# Nanobody changes against a SiaC family protein

The target is a SiaC family regulatory phosphoprotein domain-containing protein from Cytophagales, possibly a single domain of it.

Target sequence: MKNIFLEETDDGPQLNFNFNDGVFEVKGTSMPEHPDEYYREVLTHLQIYVDDPTASKTTMVFKFLYFNTGTNPIIMRLLETLEKLMDKSHKVEVQWVYEHDDMDMKEVGEYFNALTQLDIKLFPIESID

Starting nanobody, numbered sequentially rather than by an antibody scheme: QVKLQESGGGLVQPGESLTLSCAVSVREIEKFVLGWYRQAPGKQREMVASIFSRGLALYLDSVKGRFTVSRDNTKNTVKLQMNSLKPEDTAIYYCNALDIKKRNSPNYWGQGTQVTVSS

In silico complex, binder last:
Amino acid sequence: MKNIFLEETDDGPQLNFNFNDGVFEVKGTSMPEHPDEYYREVLTHLQIYVDDPTASKTTMVFKFLYFNTGTNPIIMRLLETLEKLMDKSHKVEVQWVYEHDDMDMKEVGEYFNALTQLDIKLFPIESID
Amino acid sequence: QVKLQESGGGLVQPGESLTLSCAVSVREIEKFVLGWYRQAPGKQREMVASIFSRGLALYLDSVKGRFTVSRDNTKNTVKLQMNSLKPEDTAIYYCNALDIKKRNSPNYWGQGTQVTVSS
Repeated sequence: MKNIFLEETDDGPQLNFNFNDGVFEVKGTSMPEHPDEYYREVLTHLQIYVDDPTASKTTMVFKFLYFNTGTNPIIMRLLETLEKLMDKSHKVEVQWVYEHDDMDMKEVGEYFNALTQLDIKLFPIESID
Repeated sequence: QVKLQESGGGLVQPGESLTLSCAVSVREIEKFVLGWYRQAPGKQREMVASIFSRGLALYLDSVKGRFTVSRDNTKNTVKLQMNSLKPEDTAIYYCNALDIKKRNSPNYWGQGTQVTVSS
């Protein structure tokens, strides 16, 4: 399965999905006009990966500076897809990285952690960029 | 014991407004994300709006700009102002509360209030 790298755009984040290593990263600002189209390739390939993972462990990293309401369903679909790995006794780690003074983003990470069976770890940092 | 009670549903014409209100019986409401979900006949329940203790709100794309969620932590209430209502907004609307300080937190639901937008 080919890795996916999409450079950050004016309204979409960098996507770096390494299916060989099982390491997936979303970084930056997400407010694409058509979120389903922007994320379609990574969502499709992640579905295939979780059905038969090639790595021994999976790590998903979210480094959002900001995301709009339209991105919320995309995040949920990514997380629900990753939950399928838990049924296979596959080790899954989710990291929610946020700027330490962004209390709204912190609470959003807590929200997704409360909503899902995944163990979402919260990492405050000085700056995402 | 968490109890949620909705009010304010009804029958309205397209373009009209309604305000839904929900009383949330908890001691530490600031731990909760509050919100509104809806379920139309034959469809899955979907999130309409959620509001965090600090006031950040998330909206379903199709209601953004028409609906406004708000909360009052001193009165333990969450409200949904629904403007420019359309027939596709017809559904049972459920108040929701989720304690975000717990892992695998249960969702708490009200009994629902019917909103019907006729032509």

Every structure and outcome here is a computed prediction, not a laboratory measurement.

## Round 1: Ser53 to Thr, Arg103 to Tyr

True or false: these changes in CDR2 and CDR3 would cost the binder some binding.

Result: True, predicted binding falls, so the starting design remains the baseline. Thr53 hydrogen-bonds to target Glu107, which serine only grazed. Tyr103 keeps arginine's hydrogen bond to the target's Gln117 backbone but, being uncharged, loses the salt bridge to Asp119. That loss may outweigh the gain.

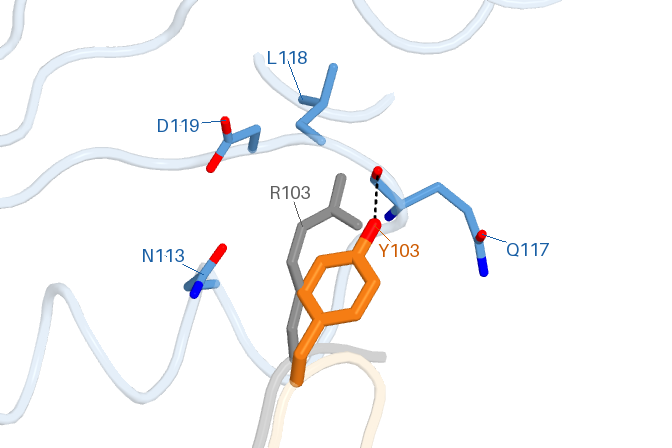
Arg103 to Tyr near target Gln117 and Asp119, with the old side chain gray, the new one orange and target residues blue. These views use one predicted model apiece and draw its polar contacts as dashes; the text counts only contacts that most of the models share.

## Round 2: Val33 to Thr, Leu56 to Pro, Ile100 to Leu

Is this set, spanning all three CDRs, worth making?

Result: Probably not; predicted binding falls sharply, and the binder cannot be placed reliably. In the baseline, Val33 and Ile100 rest against target Tyr111, and Leu56 against target Asp104. Threonine adds polarity and proline restricts the backbone, but any of the three could be responsible.

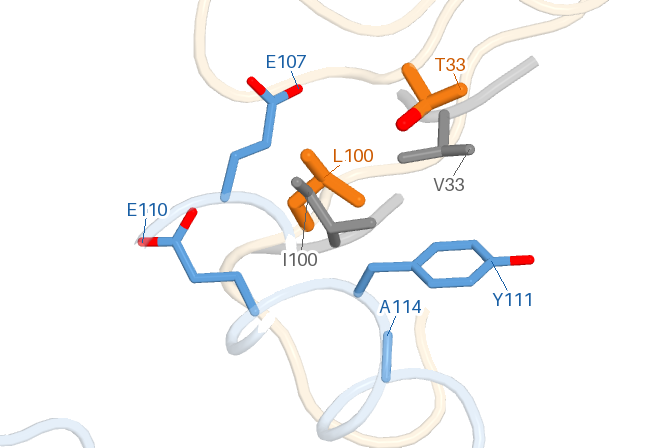
Ile100 to Leu and Val33 to Thr near target Glu107, Glu110, Tyr111 and Ala114.

## Round 3: Leu98 to Lys, Arg103 to Pro, Ser105 to Tyr

Would this CDR3 variant bind less well than the baseline?

Result: Yes, far less well in the prediction, with no dependable pose. Lysine puts a charge where Leu98 meets the target's hydrophobic Tyr111, Ala114 and Leu115. Proline cannot make Arg103's salt bridge, and tyrosine might crowd Ser105's backbone hydrogen bond to target Ala114.

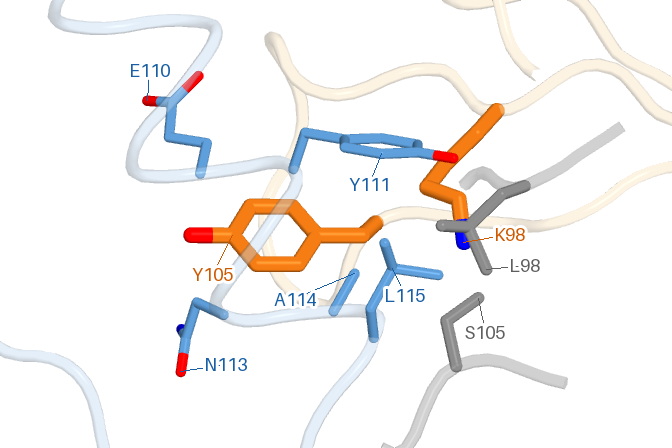
Leu98 to Lys and Ser105 to Tyr near target Tyr111, Ala114 and Leu115.

## Round 4: Leu58 to Met, Asp99 to Glu

Briefly, what do these changes do to binding?

Result: They are predicted to impair it. In CDR2, Met58 reaches target Phe67, Thr69 and Val108, whereas leucine made only glancing contact. CDR3 position 99 stays peripheral, and the binder's Ile100 loses its packing with target Ala114. The contacts do not clearly explain the decline.

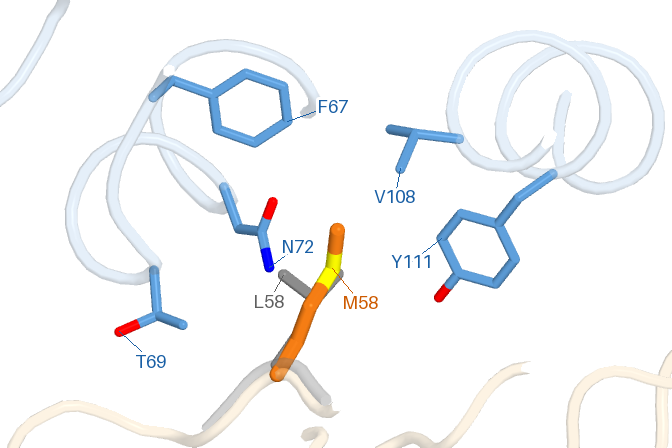
Leu58 to Met near target Phe67, Thr69 and Val108.

## Round 5: Arg54 to Lys, Tyr59 to Asn

Plainly put, does this CDR2 pair help or harm binding?

Result: It harms predicted binding greatly. Arg54 lies against target Met103 and Glu107 and forms a salt bridge with Asp104, whereas Lys54 holds no stable contact. Asn59 gains a backbone hydrogen bond to target Thr69. Positive charge alone may not replace arginine's reach and broad hydrogen-bonding tip.

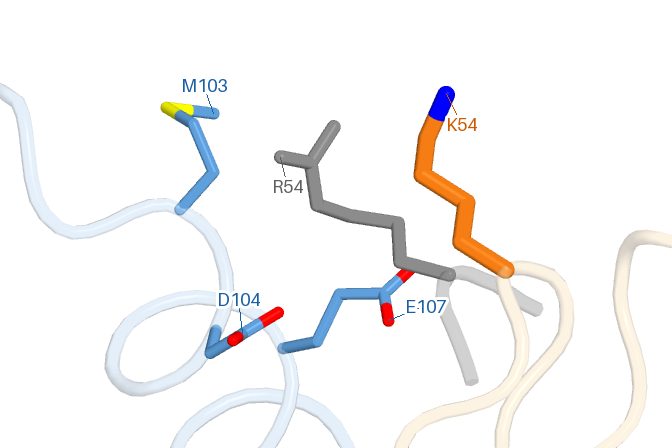
Arg54 to Lys near target Met103, Asp104 and Glu107.

## Round 6: Lys31 to Ser, Leu56 to Phe, Asn104 to Leu

True or false: these changes, one per CDR, would weaken binding.

Result: False; predicted binding improves, and this becomes the baseline. Phe56 extends leucine's contact with target Asp104 to Tyr66 and Val108. Where asparagine only brushed the target, Leu104 nestles against Thr116 and Gln117 and makes a backbone hydrogen bond with Ala114. Position 31 has no lasting contact either way.

The binder's framework Met47 also engages target Thr69 and Asn72, while its Arg54, Ile100 and Lys101 lose some packing. The added nonpolar surface plausibly helps, though no single change can be credited.

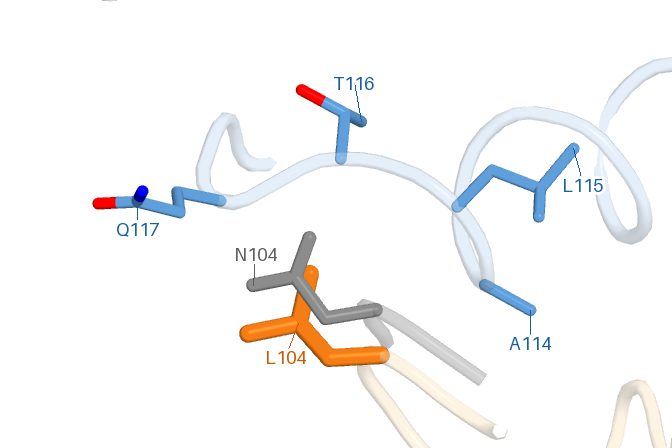
Asn104 to Leu near target Ala114, Thr116 and Gln117, with the old binder laid onto the new pose.

## Round 7: Phe52 to Tyr, Leu98 to Ile

Are these changes in CDR2 and CDR3 worth making?

Result: Probably, yes. A gain is predicted, and both enter the baseline. Tyr52 keeps phenylalanine's contacts with target Glu107, Val108 and Tyr111, and Ile98 keeps leucine's with Tyr111 and Leu115. The binder's Arg103 loses a hydrogen bond to the target's Thr116 backbone. These contacts leave the gain unexplained.

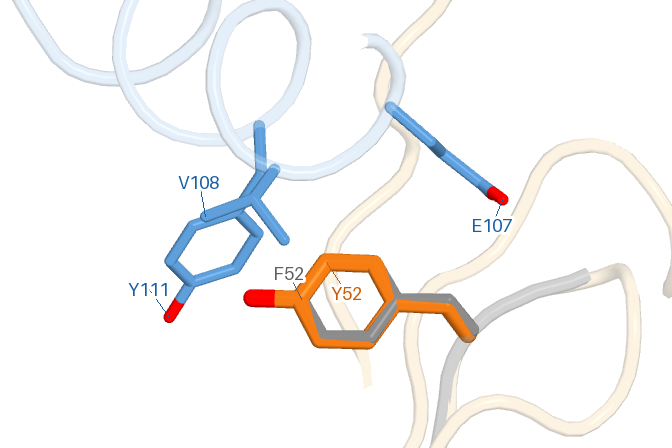
Phe52 to Tyr near target Glu107, Val108 and Tyr111.

## Round 8: Tyr52 to Arg, Tyr59 to Met

Would this CDR2 variant bind less well than the baseline?

Result: Yes, predicted binding is much weaker and the pose uncertain. Arginine might seem suited to target Glu107, but it replaces a ring that also covers Val108 and Tyr111, probably a poor place for charge. Tyr59 now bonds backbone to backbone with target Thr69, so its replacement could contribute.

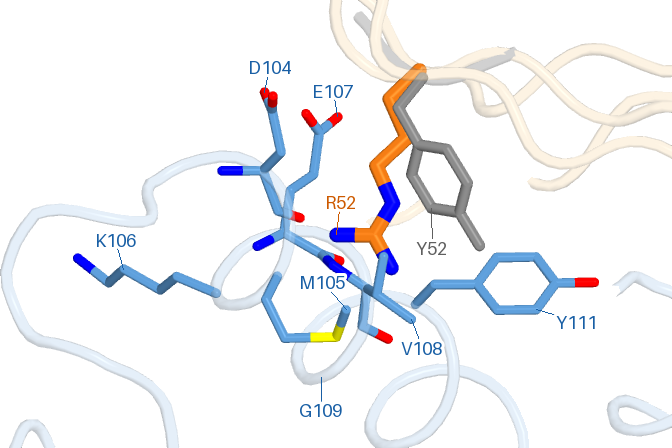
Tyr52 to Arg near target Glu107, Val108 and Tyr111, with the variant laid onto the baseline pose.

## Round 9: Val33 to Gly, Ser50 to Thr, Tyr52 to Lys

In short, how do these CDR1 and CDR2 changes affect binding?

Result: They severely impair it in the model, which finds no convincing arrangement. Glycine removes a side chain lying against target Tyr111, and lysine again swaps the ring at 52 for a charge. Both could uncover that hydrophobic patch. Ser50 only skims target Thr69, so threonine's part is unclear.

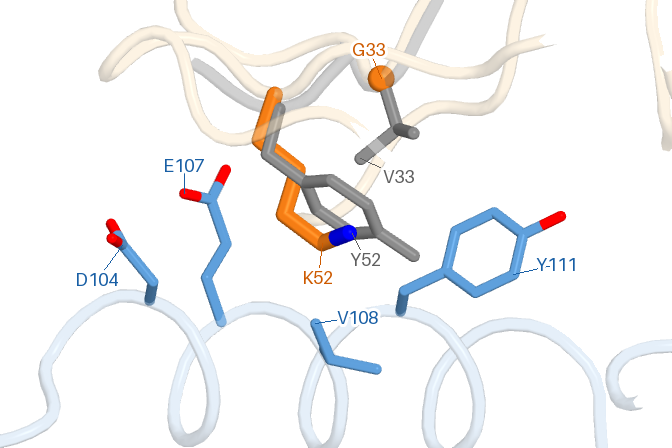
Tyr52 to Lys and Val33 to Gly near target Val108 and Tyr111, overlaid on the baseline pose.

## Round 10: Asp99 to Phe, Arg103 to Asn

Does this CDR3 pair help or harm binding?

Result: It harms predicted binding considerably. Phe99 finds no lasting contact, and Asn103 trades arginine's hydrogen bond to target Gln117 for a backbone bond with Ala114. The binder's Leu104 loses its own bond to Ala114, Ile98 leaves target Leu115, and Ile100 leaves target Glu107. The loop seems to shift, and new hydrogen bonds from its Lys102 to target Asn113 apparently fail to compensate.

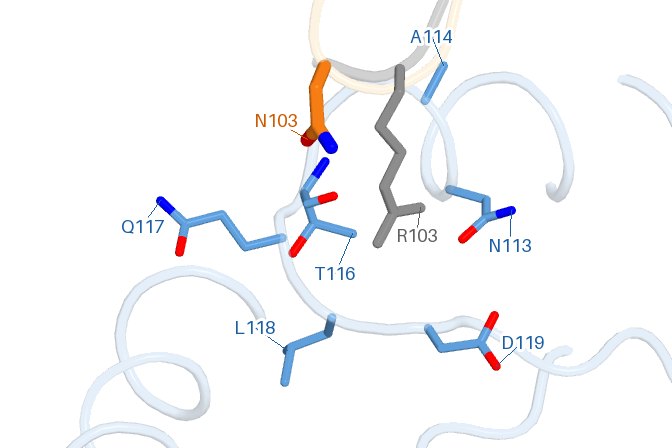
Arg103 to Asn near target Ala114, Gln117 and Asp119.

## Round 11: Arg103 to Met, Leu104 to Thr

True or false: these neighbouring CDR3 changes would cost binding.

Result: True; the predicted loss is large, and no reliable pose emerges. Methionine lacks arginine's side-chain donors for bonding to the target's Gln117 backbone, while threonine offers less nonpolar surface than leucine to Thr116 and Gln117. Either could loosen the loop's hold.

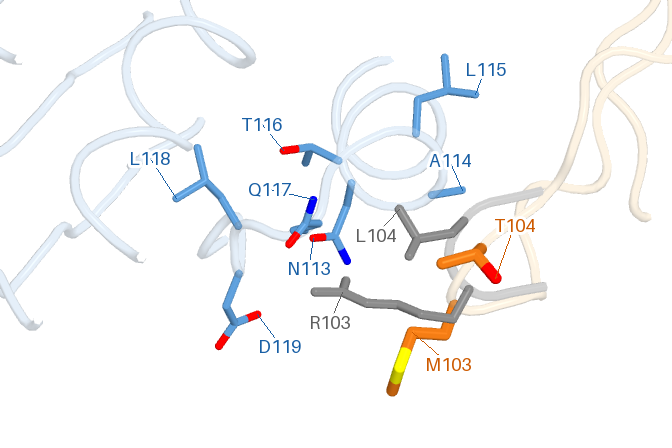
Arg103 to Met and Leu104 to Thr near target Ala114, Thr116 and Gln117, overlaid on the baseline pose.

## Round 12: Tyr52 to Phe, Leu104 to Asn

Is restoring these two starting residues worth it?

Result: Probably not; a steep fall in binding is predicted. Phe52 touches the same target residues as tyrosine. Asn104 keeps the backbone bond with target Ala114 but loses leucine's packing against Thr116 and Gln117. That suggests the leucine side chain matters, although the missing hydroxyl at 52 may contribute.

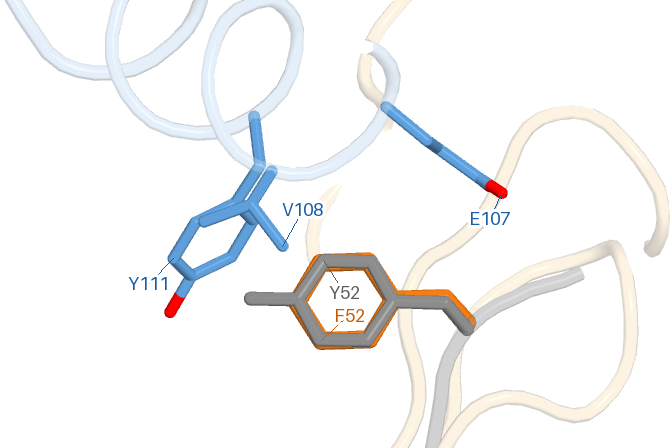
Tyr52 to Phe near target Glu107, Val108 and Tyr111.

## Round 13: Phe56 to Tyr, Ile100 to Val, Lys102 to Ser

Would this CDR2 and CDR3 variant bind less well than the baseline?

Result: Yes, far less well by prediction, and its placement is doubtful. Tyrosine adds a hydroxyl to the ring beside target Asp104 and Val108, while valine shortens the side chain meeting Glu107 and Tyr111. Lys102 hardly reaches target Ala114. A tight fit at 56 or 100 is one possible explanation.

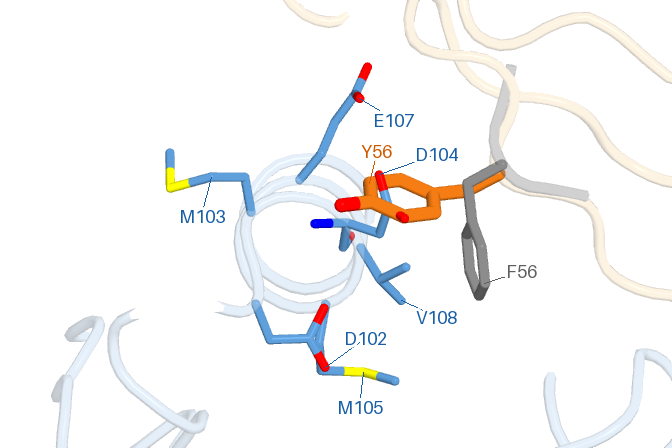
Phe56 to Tyr near target Asp104 and Val108, overlaid on the baseline pose.

## Round 14: Val33 to Ile, Ser50 to Asp, Leu58 to Ile

Briefly, what follows for binding from these CDR1 and CDR2 changes?

Result: It is predicted to suffer badly. Ile33 still meets target Tyr111, and Ile58 adds Thr69 to leucine's contacts with target Tyr66 and Phe67. Asp50 places a charge near Tyr111 without a salt bridge, which may be costly. In CDR3, Ser105 loses its backbone bond to target Ala114 and Ile100 leaves target Glu107, though Arg103 regains its bond to target Thr116.

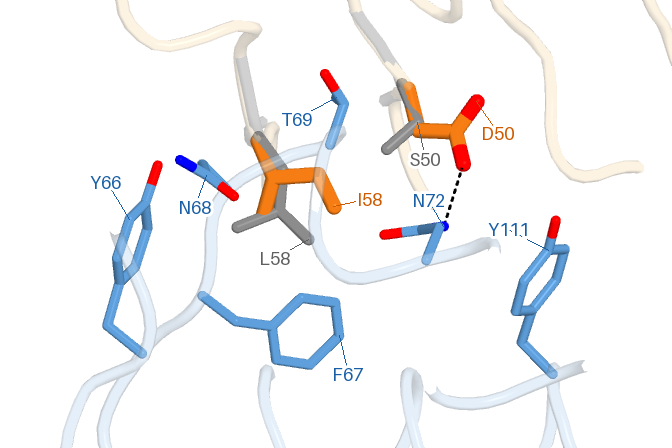
Leu58 to Ile and Ser50 to Asp near target Tyr66, Phe67, Thr69 and Tyr111.

## Round 15: Arg54 to Lys, Asp99 to Met

Simply put, do these CDR2 and CDR3 changes help or harm?

Result: They harm predicted binding greatly, leaving no trustworthy pose. Arg54 forms a salt bridge with target Asp104, which lysine failed to keep in round 5. Asp99 scarcely contacts target Ala114, yet every variant replacing it fares worse. It may support the loop's shape, but it is never changed alone.

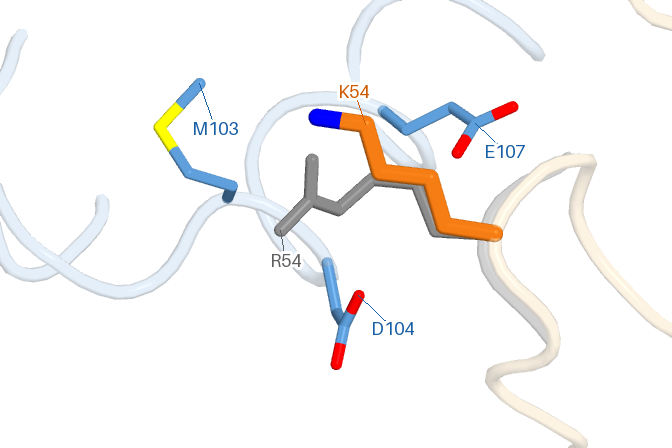
Arg54 to Lys near target Met103, Asp104 and Glu107, overlaid on the baseline pose.

## Round 16: Tyr52 to Ile, Leu104 to His

True or false: this CDR2 and CDR3 pair would reduce binding.

Result: True; modelled binding drops heavily and the pose is unresolved. Isoleucine is hydrophobic but lacks a flat ring to spread across target Glu107, Val108 and Tyr111. Histidine, more polar than leucine, may sit poorly against target Thr116 and Gln117.

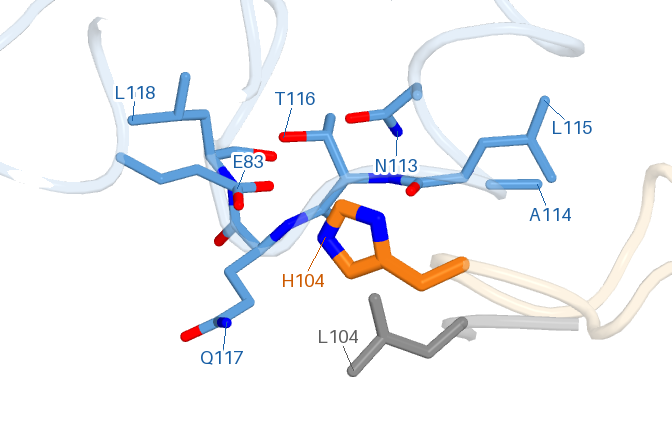
Leu104 to His near target Ala114, Thr116 and Gln117, overlaid on the baseline pose.

## Round 17: Val33 to Pro, Asn107 to His

Are these changes in CDR1 and CDR3 worthwhile?

Result: Probably, yes. Binding is predicted to rise, and both join the baseline. Pro33 preserves valine's contact with target Tyr111 and may stiffen CDR1. His107 lightly touches target Tyr111 and Leu115, where asparagine had no stable contact, while Ile100 loses contact with target Glu107. Either change could account for the gain.

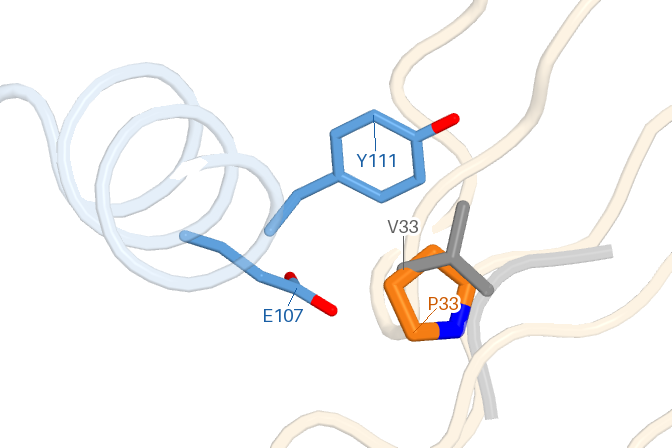
Val33 to Pro near target Glu107 and Tyr111.

## Round 18: Tyr59 to Trp, Ser105 to Lys

Would this CDR2 and CDR3 variant bind less well than the baseline?

Result: Yes, much less well in the prediction, with no settled pose. Tyr59 and Ser105 bond backbone to backbone with target Thr69 and Ala114, respectively. Larger side chains could in principle keep those bonds, but may prevent the close approach they require.

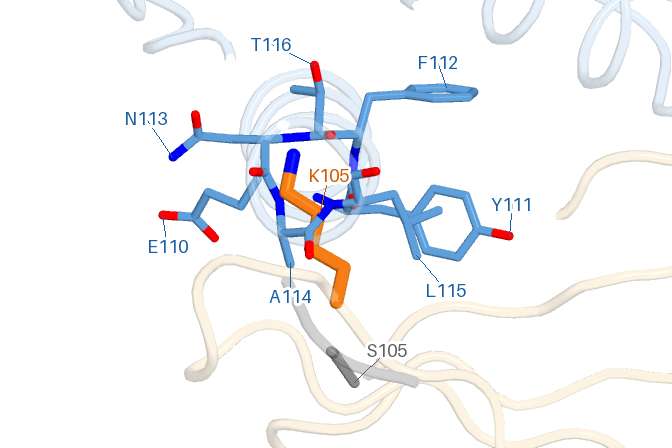
Ser105 to Lys near target Tyr111, Ala114 and Leu115, overlaid on the baseline pose.

## The final design

The best design comes from round 17 and also carries the changes of rounds 6 and 7. It is predicted to bind far better than the start, with a confidently modelled interface.

Final sequence: QVKLQESGGGLVQPGESLTLSCAVSVREIESFPLGWYRQAPGKQREMVASIYSRGFALYLDSVKGRFTVSRDNTKNTVKLQMNSLKPEDTAIYYCNAIDIKKRLSPHYWGQGTQVTVSS

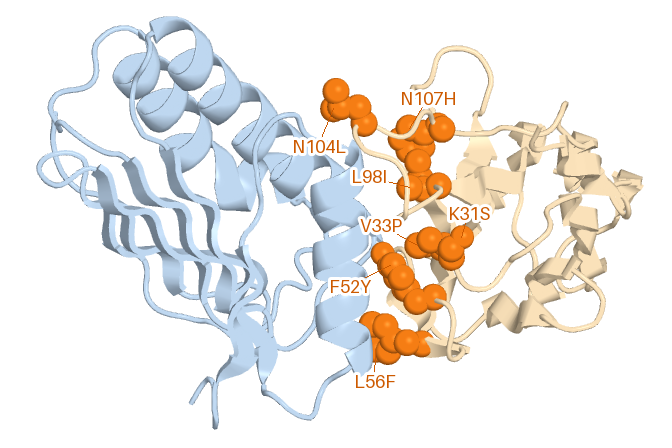
The final complex, with the target pale blue, the binder pale orange and side chains that differ from the start as orange spheres.

## What this target wants

Since changes always come in groups, these preferences are inferences. The predictions favor covering the target's helical face around Val108, Tyr111 and Leu115 with an aromatic ring at binder position 52 and compact nonpolar residues: Pro33, Ile98 and Ile100. The binder's Phe56 and Leu58 extend that cover toward target Tyr66 and Phe67.

At the edges, they favor backbone hydrogen bonds, from binder Met47, Tyr59 and Leu60 to target Thr69, and from binder Leu104 and Ser105 to target Ala114. Leucine appears to suit 104, and a small side chain 105. Arginine is favored at binder 54, beside target Met103, and at binder 103, which bonds to the target's Gln117 and Leu118 backbone.

They disfavor variants that put charge at binder 50, 52 or 98, polar residues at 104 or bulk at 105, or that replace Asp99 or either interface arginine.